Student: The target is a bacterial helix-turn-helix domain-containing protein, or possibly one domain of it. Its sequence is MAHQETGAERLLTEAEVADRLSVKRQTLQAWRARGHGPGFIKVGAAVRYSSAAVAAWLATRTVTPRVGRGGVAL

The starting design, a 92-residue minibinder, is SNLSFISPRDVSRAATISKQVLKQQGMPVSDKIIKRMLDKTQEWLRENGMSGSEMEITQRILDRYEKELGEEGLRILKIVAAALIAIIADNQ

Co-folded model of the target and the binder:
Amino acid sequence: MAHQETGAERLLTEAEVADRLSVKRQTLQAWRARGHGPGFIKVGAAVRYSSAAVAAWLATRTVTPRVGRGGVAL
Amino acid sequence: SNLSFISPRDVSRAATISKQVLKQQGMPVSDKIIKRMLDKTQEWLRENGMSGSEMEITQRILDRYEKELGEEGLRILKIVAAALIAIIADNQ
Repeated sequence: MAHQETGAERLLTEAEVADRLSVKRQTLQAWRARGHGPGFIKVGAAVRYSSAAVAAWLATRTVTPRVGRGGVAL
Repeated sequence: SNLSFISPRDVSRAATISKQVLKQQGMPVSDKIIKRMLDKTQEWLRENGMSGSEMEITQRILDRYEKELGEEGLRILKIVAAALIAIIADNQ
């Protein structure tokens, strides 16, 4: 959401998130339809994502080497 | 400056987002646990800064607290740190 407050979290378009995650926009669309993927909000008809919500969701998806310390990343 | 590096507003936003994501993942945690994880993240960032990619920074924070926290605690810290780091990066 565009607003004038300093330090406000920036909202990302679907295209920006697709680029950031290296997936197609259609993948994001499919995820939203199935209740998967990063959290999003509606601004009118438009879908927007907070960068922090994307980062936090991505953190749930990344494999932590620490869990498998004696081996390769899972 | 150091004081403008991490604002209370940014911390509060990170807490809200982290709580929502954790709830979505079936890992609801108390505000006290969220605050504790945010405190660890902030302390590390004050000492070490934001050098590197967001994922690299997050991993170094996890490495710092590896022996202090169990697997679940590290999972929570990872989510909390990722949210706060992204907010700070957006402000730059």

Where does it sit?

Tutor: Mainly on the target's alanine-rich helix, S51 to R61, and the loop after it. Binder helices 1 and 4 cover the helix, while helix 3 meets the loop. Every structure and binding effect here is computed, not measured.

Student: Round 1 makes K78D and D90N. Does predicted affinity improve?

Tutor: No, it drops sharply, and no reliable pose emerges. In helix 4, binder K78 lies against target A59 and hydrogen-bonds to T62 and T64, while binder D90 bonds to target S51. Aspartate lacks lysine's reach and cannot donate those bonds, though D90N may share the blame.

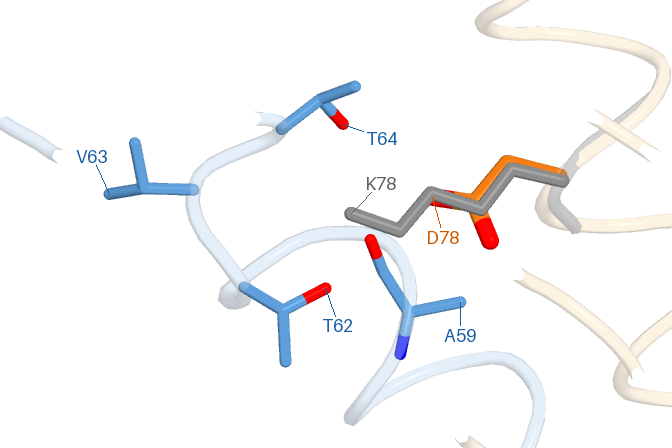
K78D laid onto the earlier pose by target A59, T62 and T64, with the old side chain gray, the new orange and target residues blue. Only one of the repeated predictions is pictured each time, with dashes for its possible hydrogen bonds; the text goes by what most predictions agree on, which may be fewer bonds.

Student: Were the binder to carry K78I and A83I, how would it fare?

Tutor: Likely worse than the running best, still the starting design, and its placement is uncertain. Isoleucine cannot make lysine's hydrogen bonds, and it adds bulk at binder 83, where alanine just grazes target A52 and A56. Either could be responsible.

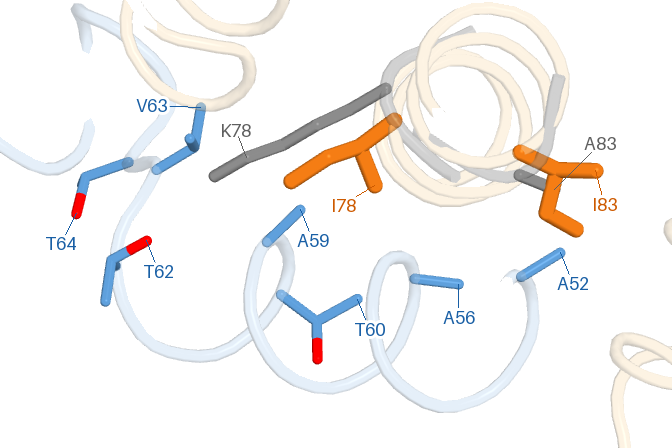
K78I and A83I with target A52, A56, A59, T62 and T64.

Student: Is weaker binding predicted with R9H and A82Y?

Tutor: Yes, it is predicted to be much weaker, with no dependable pose. Binder R9, in helix 1, only brushes target T6, but binder A82 rests on target A55. I suspect tyrosine cannot fit between the helices, although it isn't tested alone.

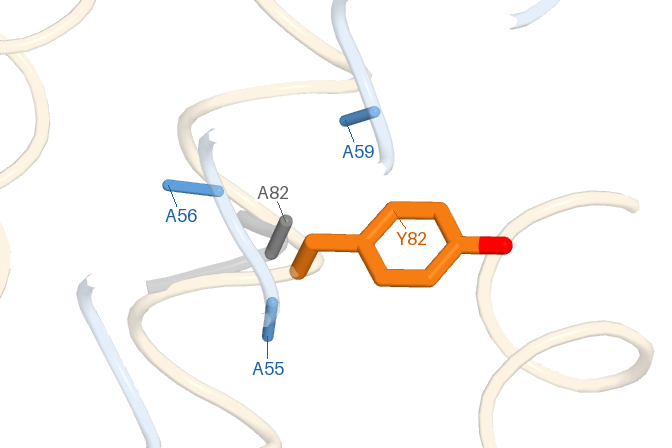
A82Y with target A55, A56 and A59.

Student: By your best estimate, do Q25A and E66Q strengthen, weaken or preserve predicted binding?

Tutor: They preserve it, by this estimate. In helix 1, binder A25 touches target T60 as glutamine does. In helix 3, binder Q66 gives up glutamate's salt bridge to target R69, while binder I79 gains contact with target A59. The pair isn't kept.

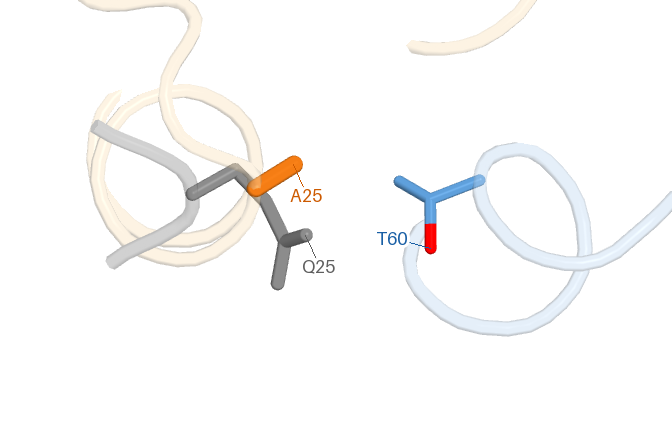
Q25A with target T60.

Student: Would E66L alone hurt the binder's grip?

Tutor: No, predicted binding holds steady, and the running best stays. Leucine trades the salt bridge for a glancing touch on target V67. That ion pair apparently contributes little, as is common near water.

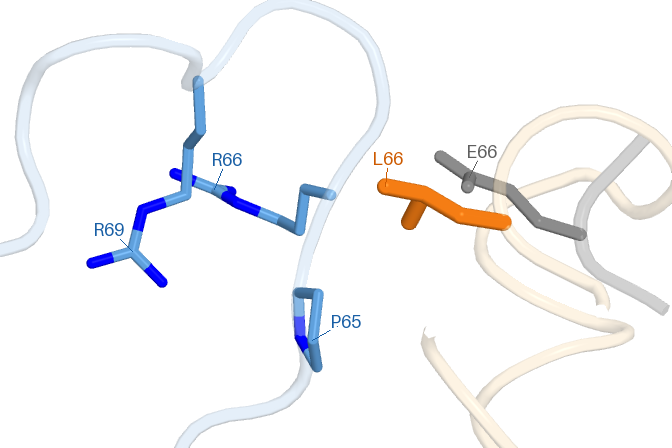
E66L with target P65, R66 and R69.

Student: Does A83L improve computed affinity in round 6?

Tutor: No, predicted affinity falls steeply, and the binder can't be placed reliably. Binder A83 hardly meets target A52 and A56, yet enlarging it is enough to cause this. I infer that a light contact can still mark a space too tight for leucine or isoleucine.

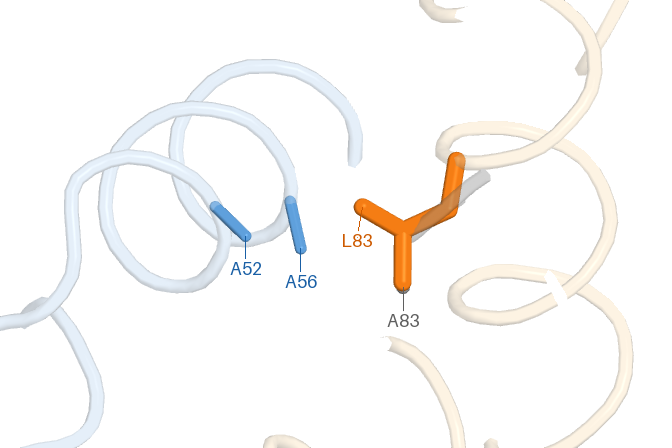
A83L with target A52 and A56.

Student: How would the binder fare with D63P?

Tutor: Likely on par with the running best, so it isn't adopted. Binder D63, in helix 3, skims target R66, and proline makes no lasting contact. Elsewhere, binder D90 gains a bond to the target R10 backbone. Proline often disrupts helices, but no cost shows here.

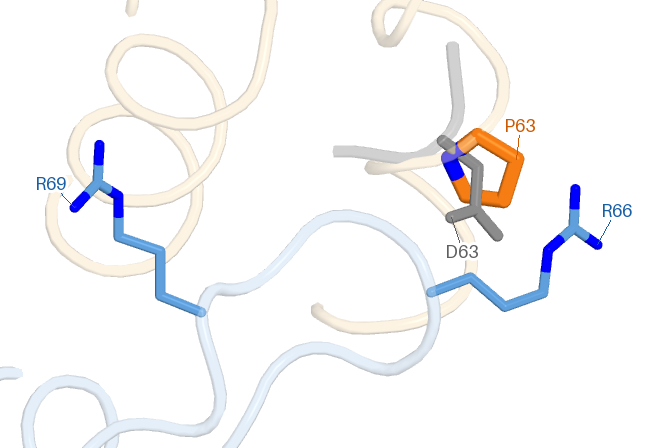
D63P with target R66 and R69.

Student: Is the variant with E66N and G70S predicted to bind less well?

Tutor: No, better binding is predicted, and this becomes the running best. Binder N66 exchanges the salt bridge for hydrogen bonds to target R66 and the G71 backbone. In the loop before helix 4, binder G70 has no steady partner, whereas serine nestles against target V72 and bonds to the A73 backbone. Binder E68 also pairs its backbone with target V72 and A73, and binder Q25 bonds to target R61. Small polar residues seem to suit the exposed backbone of the target's tail, but the credit can't be divided.

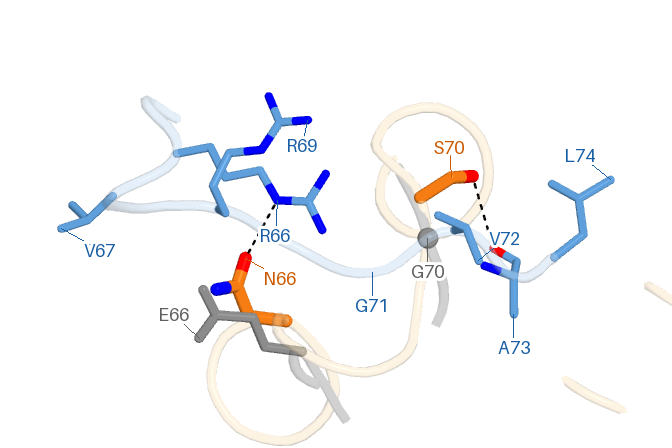
E66N and G70S with target R66, R69, G71, V72 and A73.

Student: What is your estimate for S70H with L74Q?

Tutor: They are predicted to weaken binding greatly. Binder H70 loses serine's hold on target V72 and A73, and binder Q74, in helix 4, loses leucine's packing on target R66. Binder N66's bonds to target R66 and G71 go too. Extra bulk at 70, lost hydrophobic surface at 74, or both may release the tail.

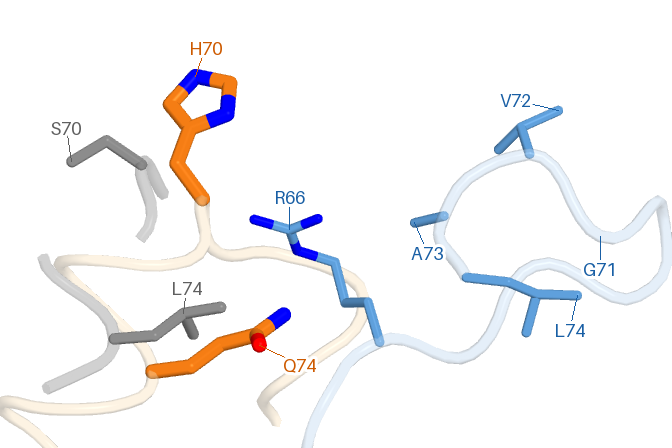
S70H and L74Q with target R66, V72 and A73.

Student: Would L62D hurt the grip?

Tutor: Yes, it is predicted to weaken binding. Binder L62, in helix 3, grazes target T64, while aspartate forms a salt bridge with target R66. But binder N66 loses its backbone bonds to target R66 and G71, and binder R13 its salt bridge to target E9. The new ion pair may draw the arginine out of a better arrangement.

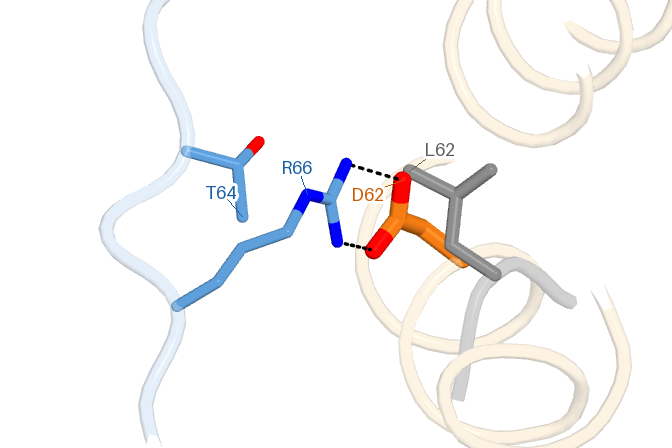
L62D with target T64 and R66.

Student: Does N66D improve modelled affinity?

Tutor: No, predicted affinity drops. Binder D66 replaces asparagine's hydrogen bonds with a salt bridge to target R66 and a backbone bond to R69, and binder E68 lets go of target V72 and A73. With serine at binder 70, the neutral amide seems to organize the tail better than a charge.

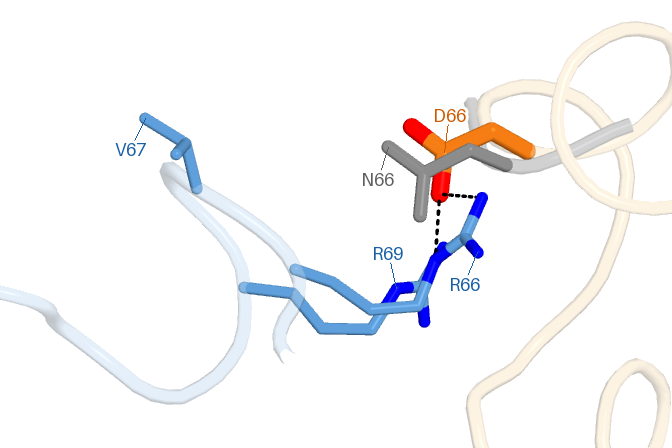
N66D with target R66, V67 and R69.

Student: Were the binder to carry D90R in round 12, how would it fare?

Tutor: Likely far worse. Binder D90 bonds to target S51 and the R10 backbone. Arginine keeps the backbone bond and leans on R10, but loses S51 and brings positive charge near target R20. Both the lost bond and the repulsion plausibly matter.

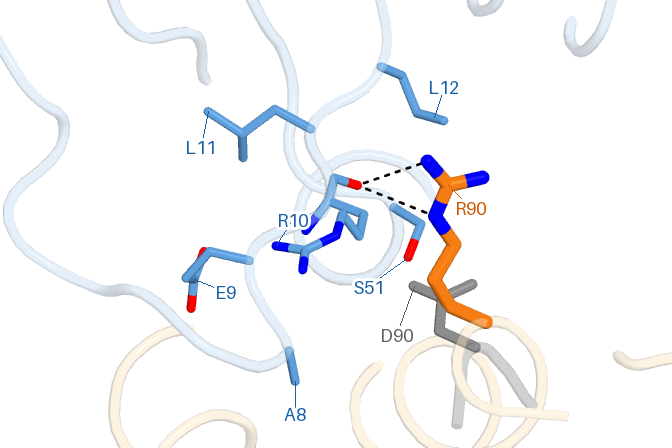
D90R with target E9, R10 and S51.

Student: Is weaker binding expected from S70Q?

Tutor: Yes, weaker binding is predicted. Binder Q70 touches target A73 but gives up serine's hydrogen bonds there and its contact with V72. Binder N66 also loses target R66 and G71. A larger side chain seems to keep the backbones apart, as histidine may also do.

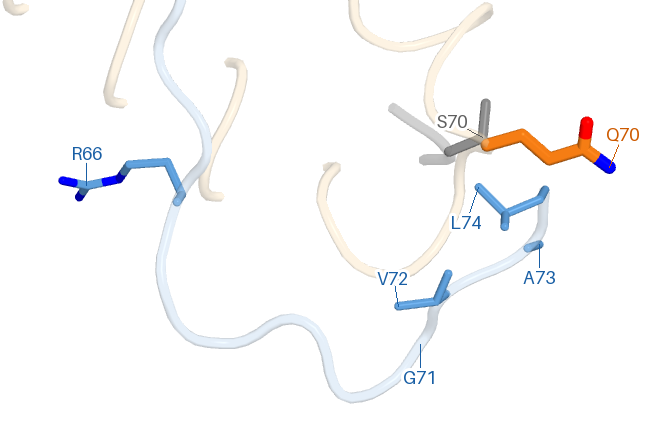
S70Q with target R66, G71, V72 and A73.

Student: Does D10Y strengthen, weaken or preserve predicted binding?

Tutor: It strengthens it, by this estimate, and is carried forward. Binder D10, in helix 1, has no steady partner, and tyrosine merely brushes target G7. Binder D90 gains packing on target R10, while binder N66 and E68 lose backbone bonds to the tail. These contacts don't really explain the gain.

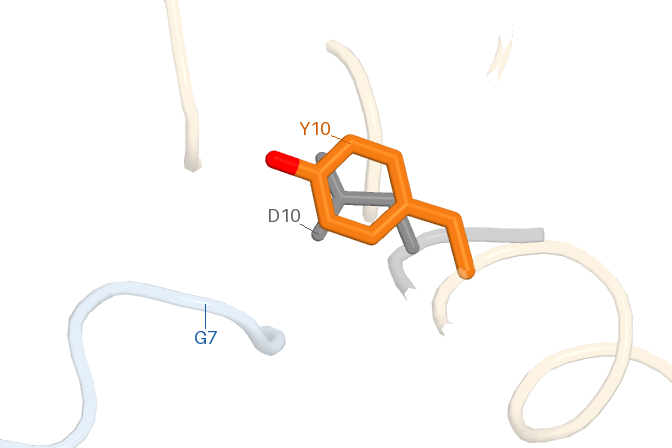
D10Y with target G7.

Student: Would I79F hurt the grip?

Tutor: Yes, predicted binding weakens severely, leaving no trustworthy pose. Binder I79, in helix 4, fits against target A59 and T60. Phenylalanine is hydrophobic too, so the likely trouble is shape: a rigid ring between closely packed helices.

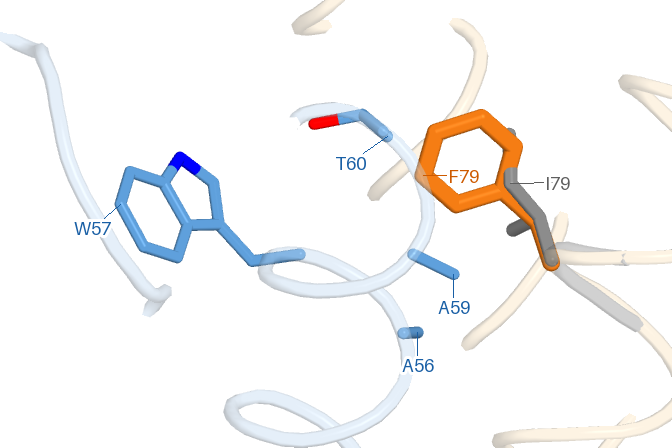
I79F laid onto the earlier pose by target A56, A59 and T60.

Student: Does L74F improve computed affinity?

Tutor: Yes, predicted affinity improves, giving a new running best. Binder L74 packs against target R66, and phenylalanine reaches T64 as well. In helix 2, binder R36 and M37 engage the target's own L74, and binder N66 bonds to the target V67 backbone, although binder K78 loses a bond to target T62. The loop apparently has room for a ring, whose flat face suits arginine.

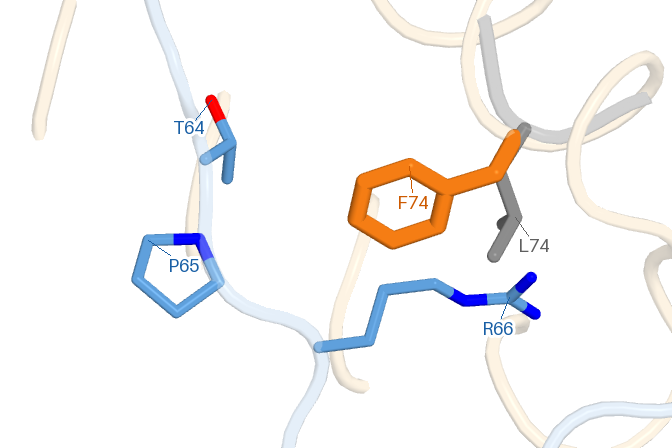
L74F with target T64, P65 and R66.

Student: How would the binder fare with G73F?

Tutor: Likely on par, so glycine stays. Binder G73, early in helix 4, skims target A73 and L74, whereas phenylalanine finds no steady partner. Binder R36 and M37 release target L74, while binder N66 and K67 pack on target V67. The tail seems to rearrange without net benefit.

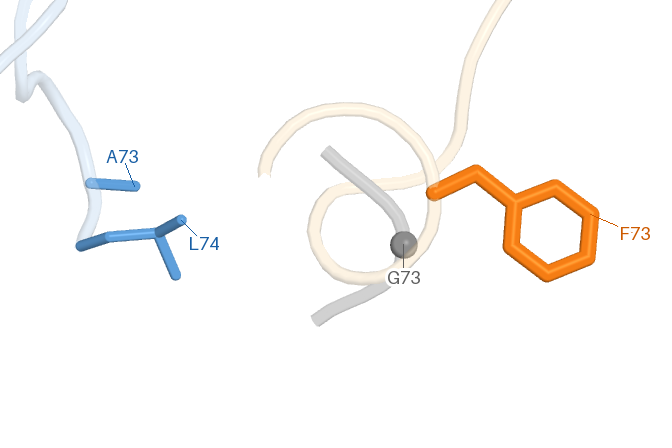
G73F with target A73 and L74.

Student: Is the variant with R13H and I17A expected to bind less well?

Tutor: Yes, the prediction is for weaker binding. In helix 1, binder H13 still touches target E9, but a hydrogen bond replaces the salt bridge. Binder A17 keeps target A52 and loses A53. Nearby packing shifts, and binder Q24 loses its bond to the target G37 backbone. Lost charge, lost bulk or both could explain it.

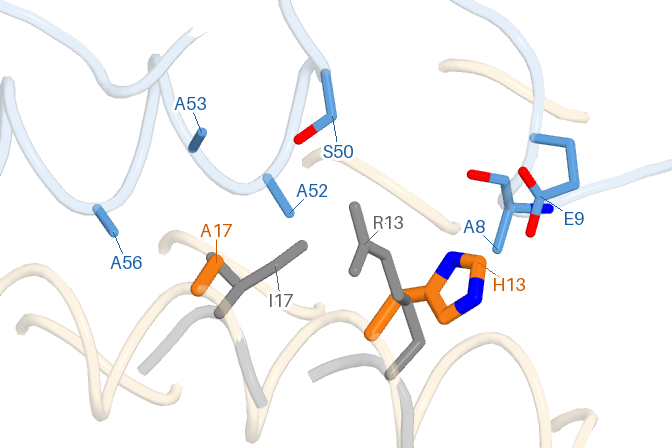
R13H and I17A with target E9, A52 and A53.

Student: And your estimate for K67E?

Tutor: It preserves predicted binding and isn't kept. Binder 67, in helix 3, bonds to target G71 backbone to backbone with either residue, which probably explains why reversing the charge matters little.

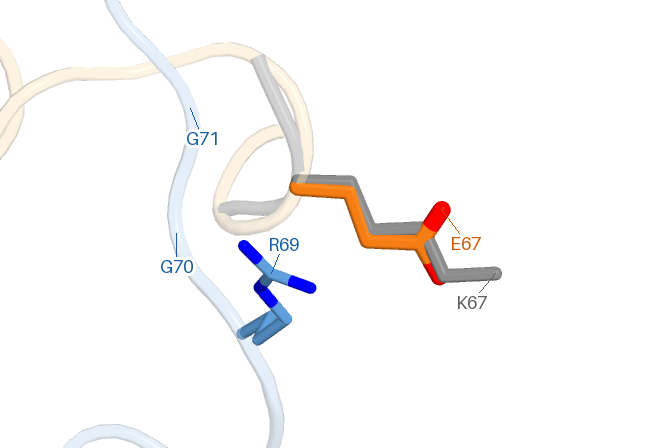
K67E with target R69, G70 and G71.

Student: Which design is best overall?

Tutor: The one carrying D10Y, E66N, G70S and L74F. It has a confidently modelled interface and is predicted to bind far better than the start. Its sequence is SNLSFISPRYVSRAATISKQVLKQQGMPVSDKIIKRMLDKTQEWLRENGMSGSEMEITQRILDRYNKELSEEGFRILKIVAAALIAIIADNQ

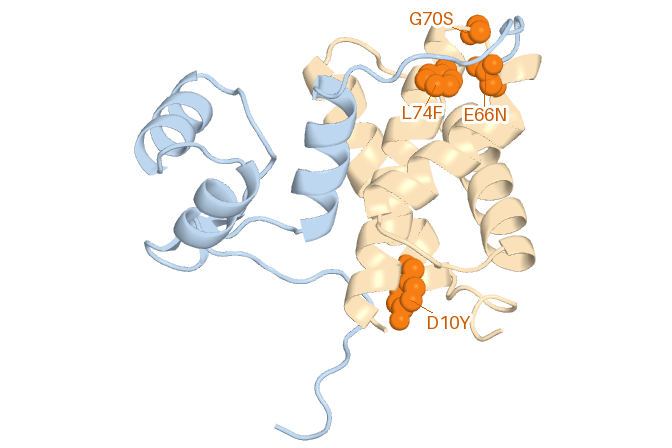
The final complex, target pale blue and binder pale orange, with side chains that differ from the start as orange spheres.

Student: So what does this target want from a binder?

Tutor: Against the target helix, the predictions favor a close fit: aliphatic side chains at binder 17, 21 and 79, and alanines at 82, 83 and 86. Around that patch, they favor keeping binder K78 for target T62 and T64, D90 for target S51 and R10, and R13 for target E9, though K78 and R13 are changed only alongside other residues.

Along the target's tail, they favor backbone pairing, with neutral asparagine at binder 66 and small serine at 70, plus phenylalanine at 74 against target T64 and R66. Tyrosine at binder 10 is favored for unclear reasons.

They disfavor extra bulk at binder 70, 79, 83 and probably 82, arginine at 90, and aspartate at 62 or 66, where a salt bridge to target R66 comes at the expense of backbone hydrogen bonds.